The binder covers a largely acidic surface of TsaE, a tRNA threonylcarbamoyladenosine biosynthesis protein from Paracoccaceae, where a helical stretch and neighbouring loops place charged and polar groups around a hydrophobic patch.

The target sequence is: MAKSFSLQIPLCSPEATAAFAATIAPLLEPGDTLLLSGDVGAGKTHFARALIQARLSKSGIAEEIPSPTYTLVQTYNDRVCDIWHADLYRVSDGAEVVELGLVDAFQDAVCLVEWPDRLGAYGPENPLCIALSSGKSPDFREAIITGKLPYWKKVLPTLKASADRATSNV

The starting design, an 84-residue minibinder, is: SEKARELAALNARLKEALKIRREISKQFRDAIKEVKRMKKAGEISPEEAKARLDALYEGVLEFMKLANPISHGIKEEIREVKAR

This is the structural model for those sequences.
């Protein structure tokens, strides 16, 4: 029996987006993929860079984290596993995902994929999907997070705590 | 310990399954690259190149259908043992 969850988390600033990414970062294991959707400027790249920074910093690594918009893929190693950051905006044919080596990376690396609709049939089997959208104010974002259970059970307490904190005036 | 030995065996099975998968995936990527090289060099027609590429991409999808349950099954067993 396949179940899934859906949670909404308001992210009231770019700093809140980065903090949220940092709470997710340590929970990810080789073989985990995050699919980041949303319009241009929705905070996808900011979220991904903050997540990578959190993992590299935990291992004492100081490395620049450039956007992969033009290179399609940037890879990192945090001394625990490989991390792939892919921006598929410029990919027109989903089969290009095969040629990039992403299909293999989904199996044994942590993958962060922007513009995941471009994956077509070549996507990961059990992704955590994070949809970022703008709210009524320029700095406000809302994250809608969905994932299949039991695969993503490990993130639920952290996500629920983040959602509870976001509704509090503390 | 018995739990530690069980996890070691499951991790070894996972490593082997992923290694085999990567080897087969590489064969697909190499074949795709060669067809594209042949088309660019004029060694095959655009129509023949398209036919070969379509078959290779379909083969990748069929391979994913066969391979995904194997690696995911082993990962699930590892999670169950860790939870005990």
């Amino acid at each position: 029996m396949a179940k899934s969850f859906s949670l909404q988390i308001p992210l009231c600033s770019p700093e809140a987006t980065a903090a949220f990414a940092a709470t997710i970062a340590p929970l990810l294991e080789p073989g985990d993929t995050l699919l980041l959707s949303g319009d241009v400027g929705a905070g996808k790249t900011h979220f991904a860079r903050a997540l990578i920074q959190a993992r590299l910093s935990k291992s004492g690594i100081a490395e620049e984290i450039p956007s992969p918009t033009y290179t399609l893929v940037q890879t990192y190693n945090d001394r625990v596993c490989d991390i792939w950051h892919a921006d598929l905006y410029r990919v027109s044919d989903g089969a290009e995902v095969v040629e990039l080596g992403l299909v293999d990376a989904f199996q044994d690396a942590v993958c962060l994929v922007e513009w995941p609709d471009r994956l077509g049939a070549y996507g990961p089997e059990n992704p955590l999907c994070i949809a970022l959208s703008s709210g009524k104010s320029p700095d406000f974002r809302e994250a809608i997070i969905t994932g299949k259970l039991p695969y993503w059970k490990k993130v639920l307490p952290t996500l629920k705590a983040s959602a509870d904190r976001a509704t509090s005036n503390v | 310990s018995e739990k530690a030995r069980e996890l070691a065996a499951l991790n070894a099975r996972l490593k082997e399954a992923l290694k085999i998968r990567r080897e087969i995936s590489k064969q697909f990527r190499d074949a795709i690259k060669e067809v594209k090289r042949m088309k660019k060099a004029g060694e095959i027609s655009p129509e023949e190149a398209k036919a070969r590429l379509d078959a290779l991409y379909e083969g990748v999808l069929e391979f994913m259908k066969l391979a995904n349950p194997i690696s995911h099954g082993i990962k699930e067993e590892i999670r169950e043992v860790k939870a005990r």

The binder's first helix faces the target's acidic E99, D104 and D108. Its second helix covers the target's V98, V103 and Y122, then runs past Q107 and E125. Every structure and binding effect described here is computed, and none is measured.

The first step is R22G/R29M, on the first helix. The binder's R22 rests on target D104 and forms a salt bridge with D108, while its R29 pairs with D104 and lies against V98 and E99. What happens to affinity when these edits are introduced?

Predicted affinity falls sharply, and the starting design stays. No reliable bound arrangement emerges. Removing positive charges from opposite an acidic surface is a likely cause, and glycine may also weaken the helix, but the edits cannot be judged separately.

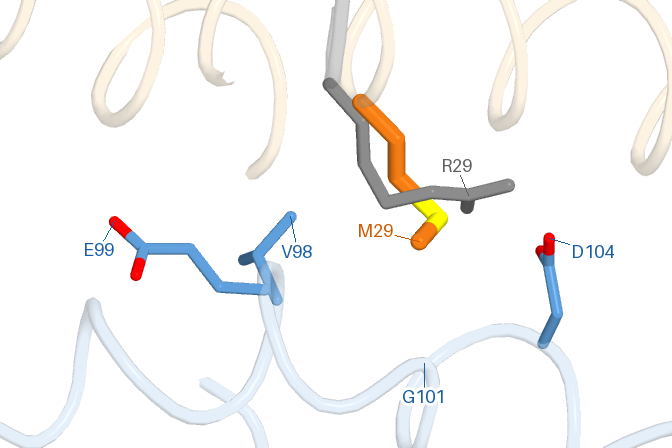
R29M is shown near target V98, E99, G101 and D104, with the old side chain gray, the new one orange and target residues blue. Each close-up shows one of several predicted models, with close polar atoms joined by dashes; the discussion ignores those that don't recur across predictions.

On the second helix, binder Y57 touches target A95 and hydrogen-bonds to E99, while binder R79 leans on target Y151. If Y57W/R79K goes in, is the complex more or less stable?

Much less stable, by prediction, so both edits are dropped. The binder cannot be placed with confidence. Tryptophan is bulkier than tyrosine and lacks its hydroxyl, which may matter, though the shorter lysine could contribute.

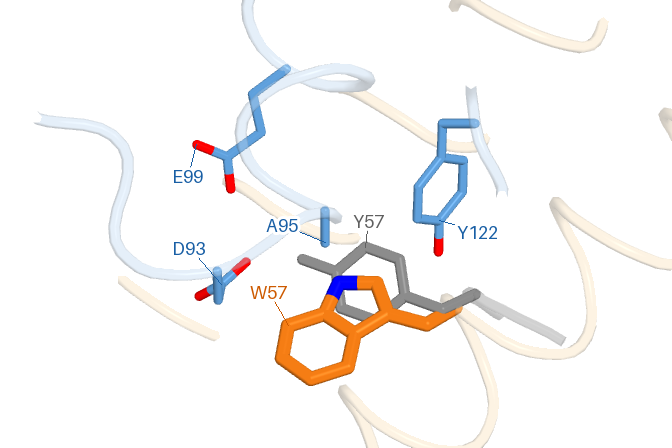
Y57W is shown with target D93, A95, E99 and Y122.

Also on the second helix, binder F63 has no lasting contact with the target, and binder H72 only grazes target E125 and N126. Will F63L/H72Q let the binder engage more strongly?

Yes, it is predicted to, and both edits are carried forward. Q72 settles against target E125 and hydrogen-bonds to N126, while binder L18 eases off target Q107. The flexible amide plausibly suits this polar loop, but L63, although still outside the interface, could help indirectly.

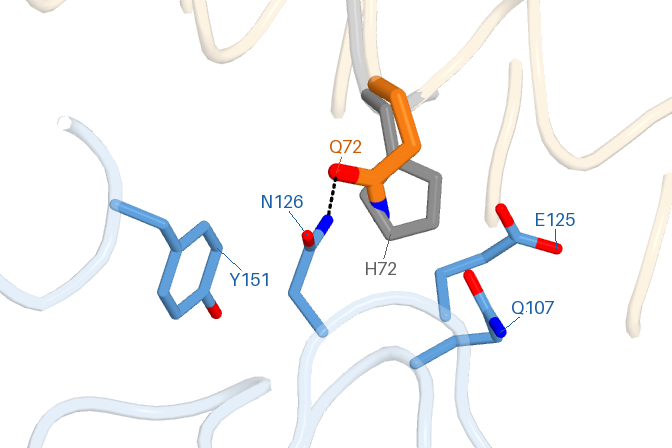
H72Q is shown with target Q107, E125, N126 and Y151.

The binder's L61, on the second helix, sits against the target's loop residues A121 and Y122. What does L61F do to affinity?

Computed affinity falls below that of the best design so far, so leucine stays. F61 keeps target A121 but loses Y122, although binder L18 regains target Q107. The rigid ring probably fits this loop less well than a branched chain.

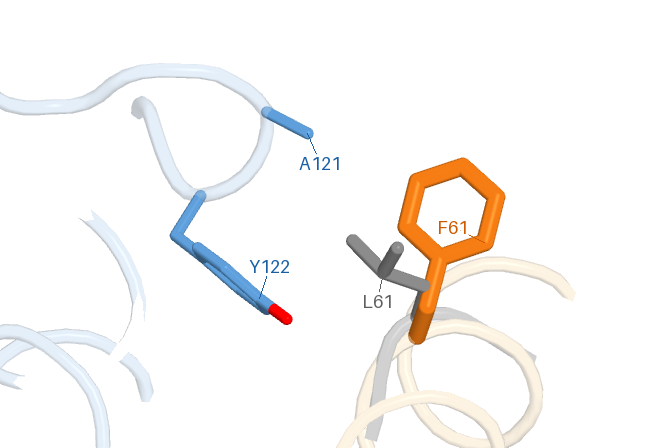
L61F is shown beside target A121 and Y122.

On the first helix, binder L18 now only brushes target Q107 and D108. Would L18F make the complex more or less stable?

Less stable, as modelled, and the edit is set aside. F18 does press against both residues, and binder N68 gains a hydrogen bond to target Q107, but binder Q72 loses its bond to target N126. The ring may shift the binder unfavorably, though the contacts alone do not explain the decline.

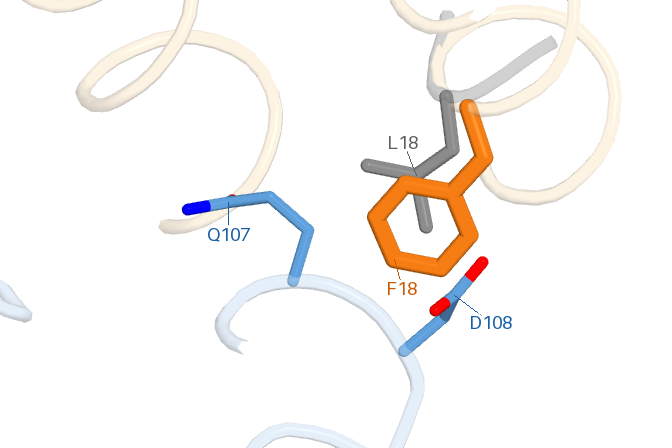
L18F is shown beside target Q107 and D108.

The binder's R22 pairs with target D108, and its Y57 touches target A95 and hydrogen-bonds to E99. Will R22Q/Y57I give stronger engagement?

No, weaker engagement is predicted, and neither edit is kept. Q22 touches target D104 and hydrogen-bonds to D108, while I57 meets target A95 and Y122. Binder I32 and K33 gain packing, but binder R21 and Q72 lose hydrogen bonds. The added packing apparently cannot repay the lost polar interactions, including the salt bridge and the bond to E99.

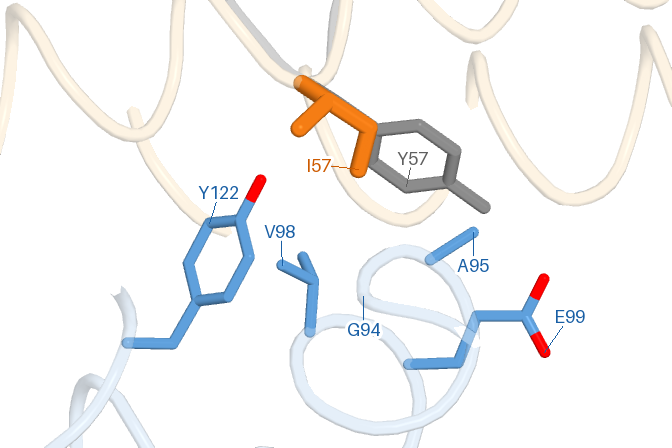
Y57I is shown with target G94, A95, V98, E99 and Y122.

Toward the end of the second helix, binder K75 hydrogen-bonds to the backbone of target Q107. What happens to affinity with K75R?

Predicted affinity rises, and K75R joins the best design so far. R75 bonds to the backbones of both target Q107 and P30 and lies against P30. Arginine's longer reach and broad set of donors probably let it span these carbonyls. Elsewhere, binder L18 and N68 settle onto target Q107, binder R21 trades its Q107 hydrogen bond for a salt bridge with target D104, and binder Q72 gives up its packing against target E125 and its bond to N126.

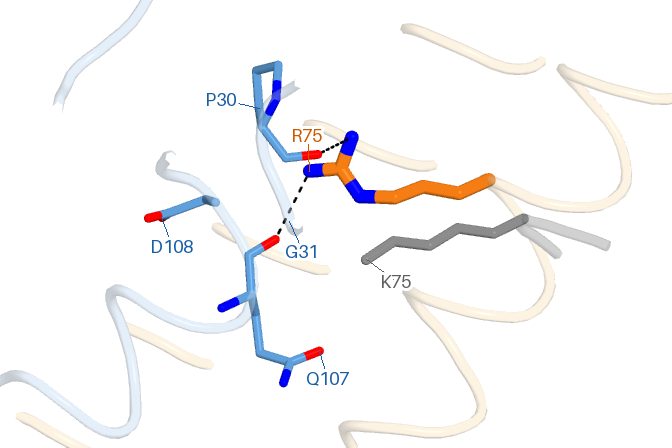
K75R is shown with target P30, G31, Q107 and D108.

In this design, binder Q72 hydrogen-bonds to target Q107 and E125. If Q72N goes in, is the complex more or less stable?

It is expected to be less stable, so glutamine stays. N72 holds only E125. The amide is the same but the chain is one carbon shorter, which suggests that reach matters here.

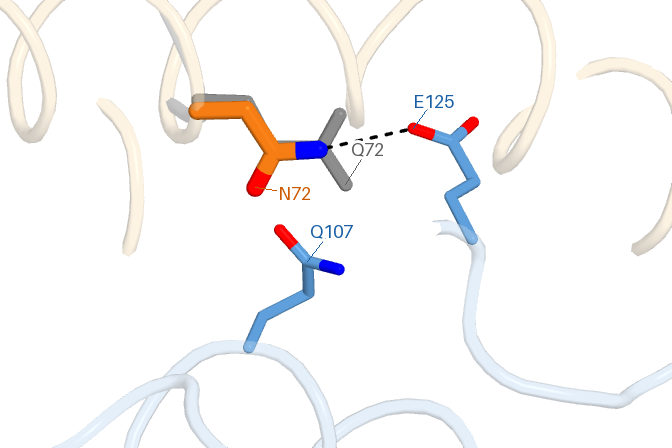
Q72N is shown with target Q107 and E125.

The binder's L18 now rests on target Q107 and D108. Will L18V let it engage more strongly?

No, about as strongly in the prediction, and leucine is retained. V18 merely skims D108, and hydrogen bonds from binder S71 to target Q107 and from binder R75 to target P30 disappear. A new salt bridge between binder R21 and target D108 may compensate.

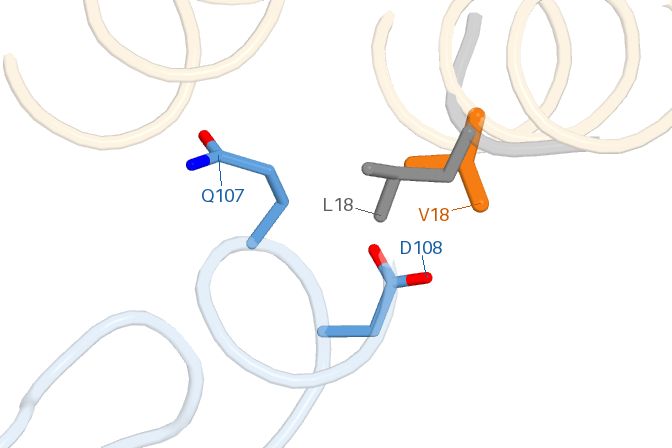
L18V is shown beside target Q107 and D108.

The next step, S25G/Q72H, involves both helices. Binder S25 hydrogen-bonds to target D104, and binder Q72 to target Q107 and E125. What happens to affinity?

Modelled affinity holds steady, and the best design so far is unchanged. G25 hardly reaches D104, while H72 both bonds to and lies against E125. Binder R29 gains contact with target G101, binder S71 loses its bond to target Q107, and binder R75 no longer rests on target P30. The serine's bond seems dispensable, unless the histidine offsets its loss.

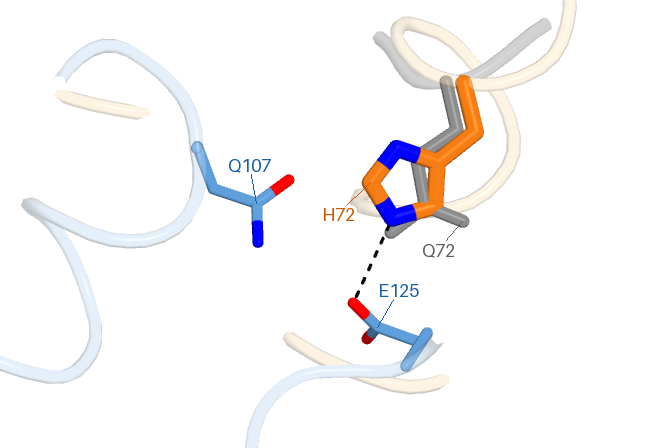
Q72H is shown with target Q107 and E125.

Binder I32, on the first helix, lies against target E99, while binder R79 now only grazes target Y151. Would I32L/R79I leave the complex more or less stable?

Less stable, by computation, and the pair is discarded. I79 gains packing against target P150 and Y151, but L32 scarcely meets target V98 and E99. Binder R29 also lifts off those two residues, and binder R21 loses its salt bridge to target D104. Loosening along the first helix probably outweighs the gain at the edge.

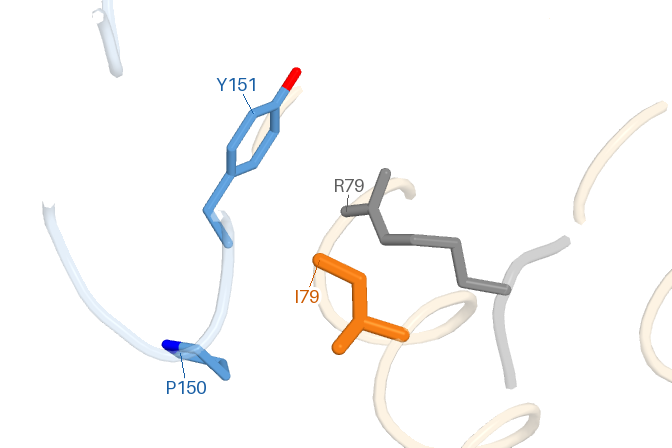
R79I is shown beside target P150 and Y151.

Binder R75 spans the backbones of target P30 and Q107, and binder R79 sits loosely by target Y151. Will R75Y/R79Y let the binder engage more strongly?

No, far less strongly in the model, so both arginines stay. Y75 bonds only to the Q107 backbone, and Y79 just brushes target P150 and K154. Binder Q72 exchanges its hydrogen bonds for one to target N126, and binder N68 comes away from target Q107. Losing the link to P30 may contribute, although this step isolates neither edit.

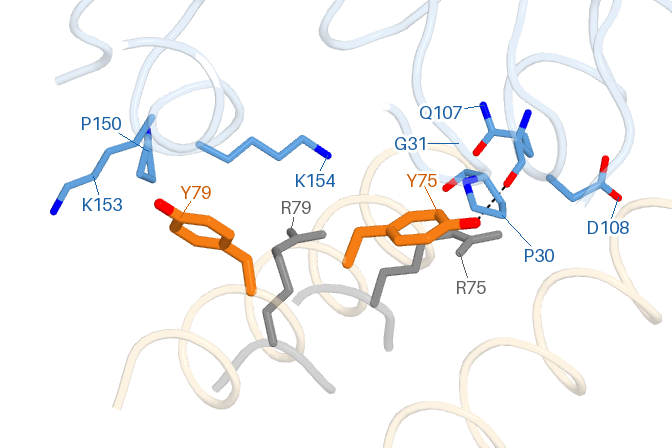
R75Y/R79Y is shown with target P30, G31, Q107, D108, P150, K153 and K154.

R75L changes only the binder arginine that bonds to the target's P30 and Q107 backbones. What happens to affinity?

Predicted affinity falls steeply, and the edit is rejected. L75 makes only glancing contact with target P30, G31 and Q107, and binder N68 loses target E125 while swapping packing for a hydrogen bond at Q107. Leucine's side chain cannot donate hydrogen bonds, so this site appears to need a long polar donor.

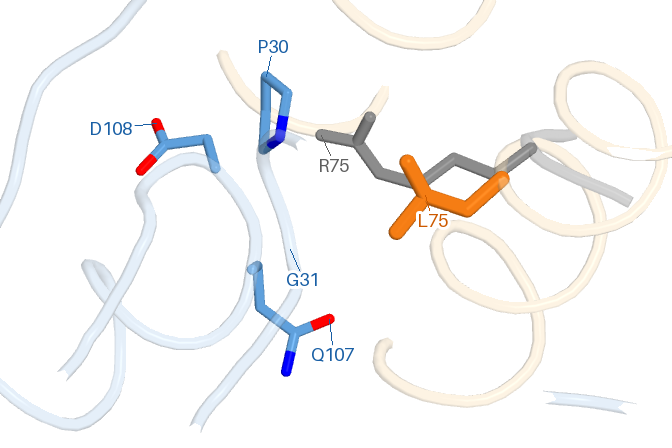
R75L is shown with target P30, G31, Q107 and D108.

Midway along the second helix, binder M64 nestles against target V103 and Y122. If M64W goes in, is the complex more or less stable?

Far less stable, as predicted, so methionine stays. W64 touches both residues and adds target V98, but binder V60 loses target Y122 and binder N68 trades packing for a hydrogen bond at target Q107. The large indole may wedge apart surfaces that flexible methionine lets close.

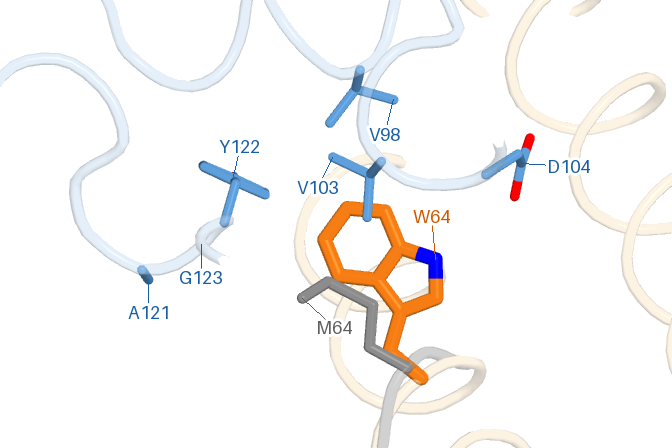
M64W is shown with target V98, V103, D104, A121, Y122 and G123.

R75E/R79Y replaces the binder's donor to the target P30 and Q107 backbones, along with its light contact with target Y151. Will engagement be stronger?

No, it is computed to be much weaker, and the edits are not kept. No dependable complex emerges, so new contacts are unknown. Glutamate cannot donate to backbone carbonyls and may be repelled by target D108, consistent with the other losses when position 75 is not basic, though the tyrosine's share is unresolved.

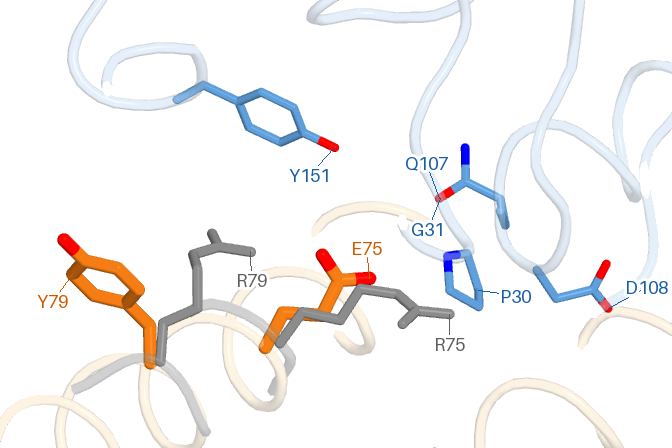
R75E/R79Y is laid onto the earlier design's pose, with target P30, G31, Q107, D108 and Y151.

Binder L18 lies on target Q107 and D108, and binder S25 hydrogen-bonds to target D104. What happens to affinity when L18F/S25H is introduced?

Expected affinity drops greatly, and the pair is dropped. F18 keeps leucine's partners, while H25 presses on target V103 and D104 without the hydrogen bond. Binder R21 loses its salt bridge to D104, and binder N68 and S71 lose contacts with Q107. Since glycine is tolerated at 25 in another pairing, crowding by histidine is plausible, but L18F is also unfavorable alone in an earlier design.

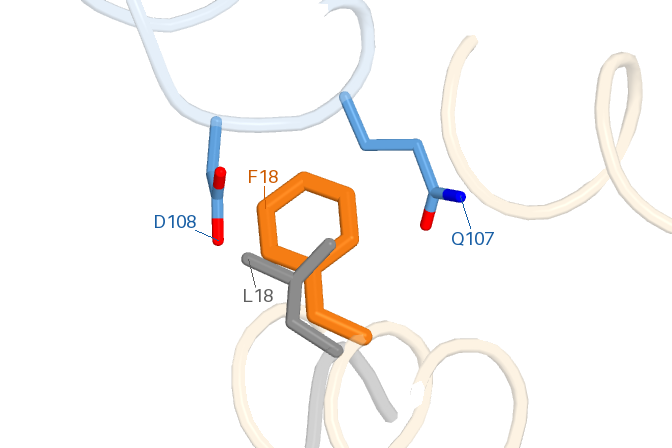
L18F is shown with target Q107 and D108.

L18K/M64T alters the binder's leucine against target Q107 and D108 and its methionine against target V103 and Y122. Would the complex be more or less stable?

Less stable in the prediction, so neither edit is adopted. K18 only skims its neighbours, and T64 hardly reaches target V103 and E125. Binder V60, N68 and S71 lose contacts, although binder R21 gains a salt bridge to target D108. Threonine is probably too short and polar for the hydrophobic patch, and lysine may add to the cost.

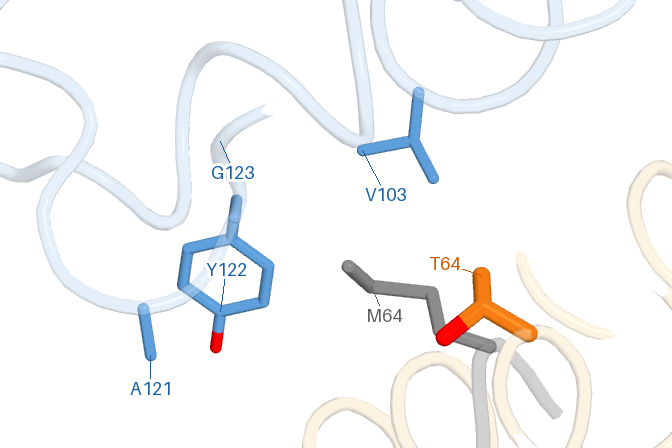
M64T is shown with target V103, A121, Y122 and G123.

The best design overall carries F63L/H72Q/K75R and is predicted to bind far better than the start, with a confidently modelled interface. Its sequence is: SEKARELAALNARLKEALKIRREISKQFRDAIKEVKRMKKAGEISPEEAKARLDALYEGVLELMKLANPISQGIREEIREVKAR

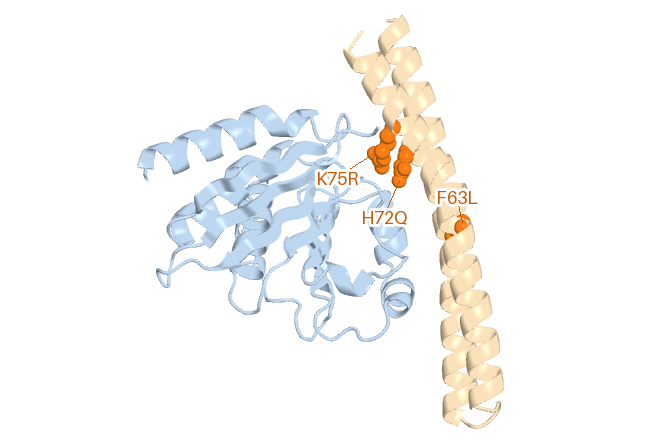
The whole final complex is shown with the target pale blue, the binder pale orange and side chains that differ from the start as orange spheres.

Against this target, the predictions favor a positively charged first helix, with binder R21, R22, R29 and K36 meeting target E99, D104 and D108. On the second helix they favor moderately sized hydrophobic side chains, V60, L61 and M64, over target V98, V103, A121 and Y122, with binder Y57 bonding to target E99. Binder position 72 seems to want a polar side chain with more reach than asparagine. The clearest preference is arginine at binder position 75, bonding to the target's P30 and Q107 backbones.

Smaller residues can be tolerated at binder positions 18 and 25, as valine and glycine suggest. The predictions argue against aromatic bulk at 18, 61 and 64, against losing the basic donor at 75 and, on the evidence of paired edits, against removing the first helix's salt bridges, replacing Y57 or shortening M64. Extra contact at one position is a poor bargain when it unsettles the rest of the interface.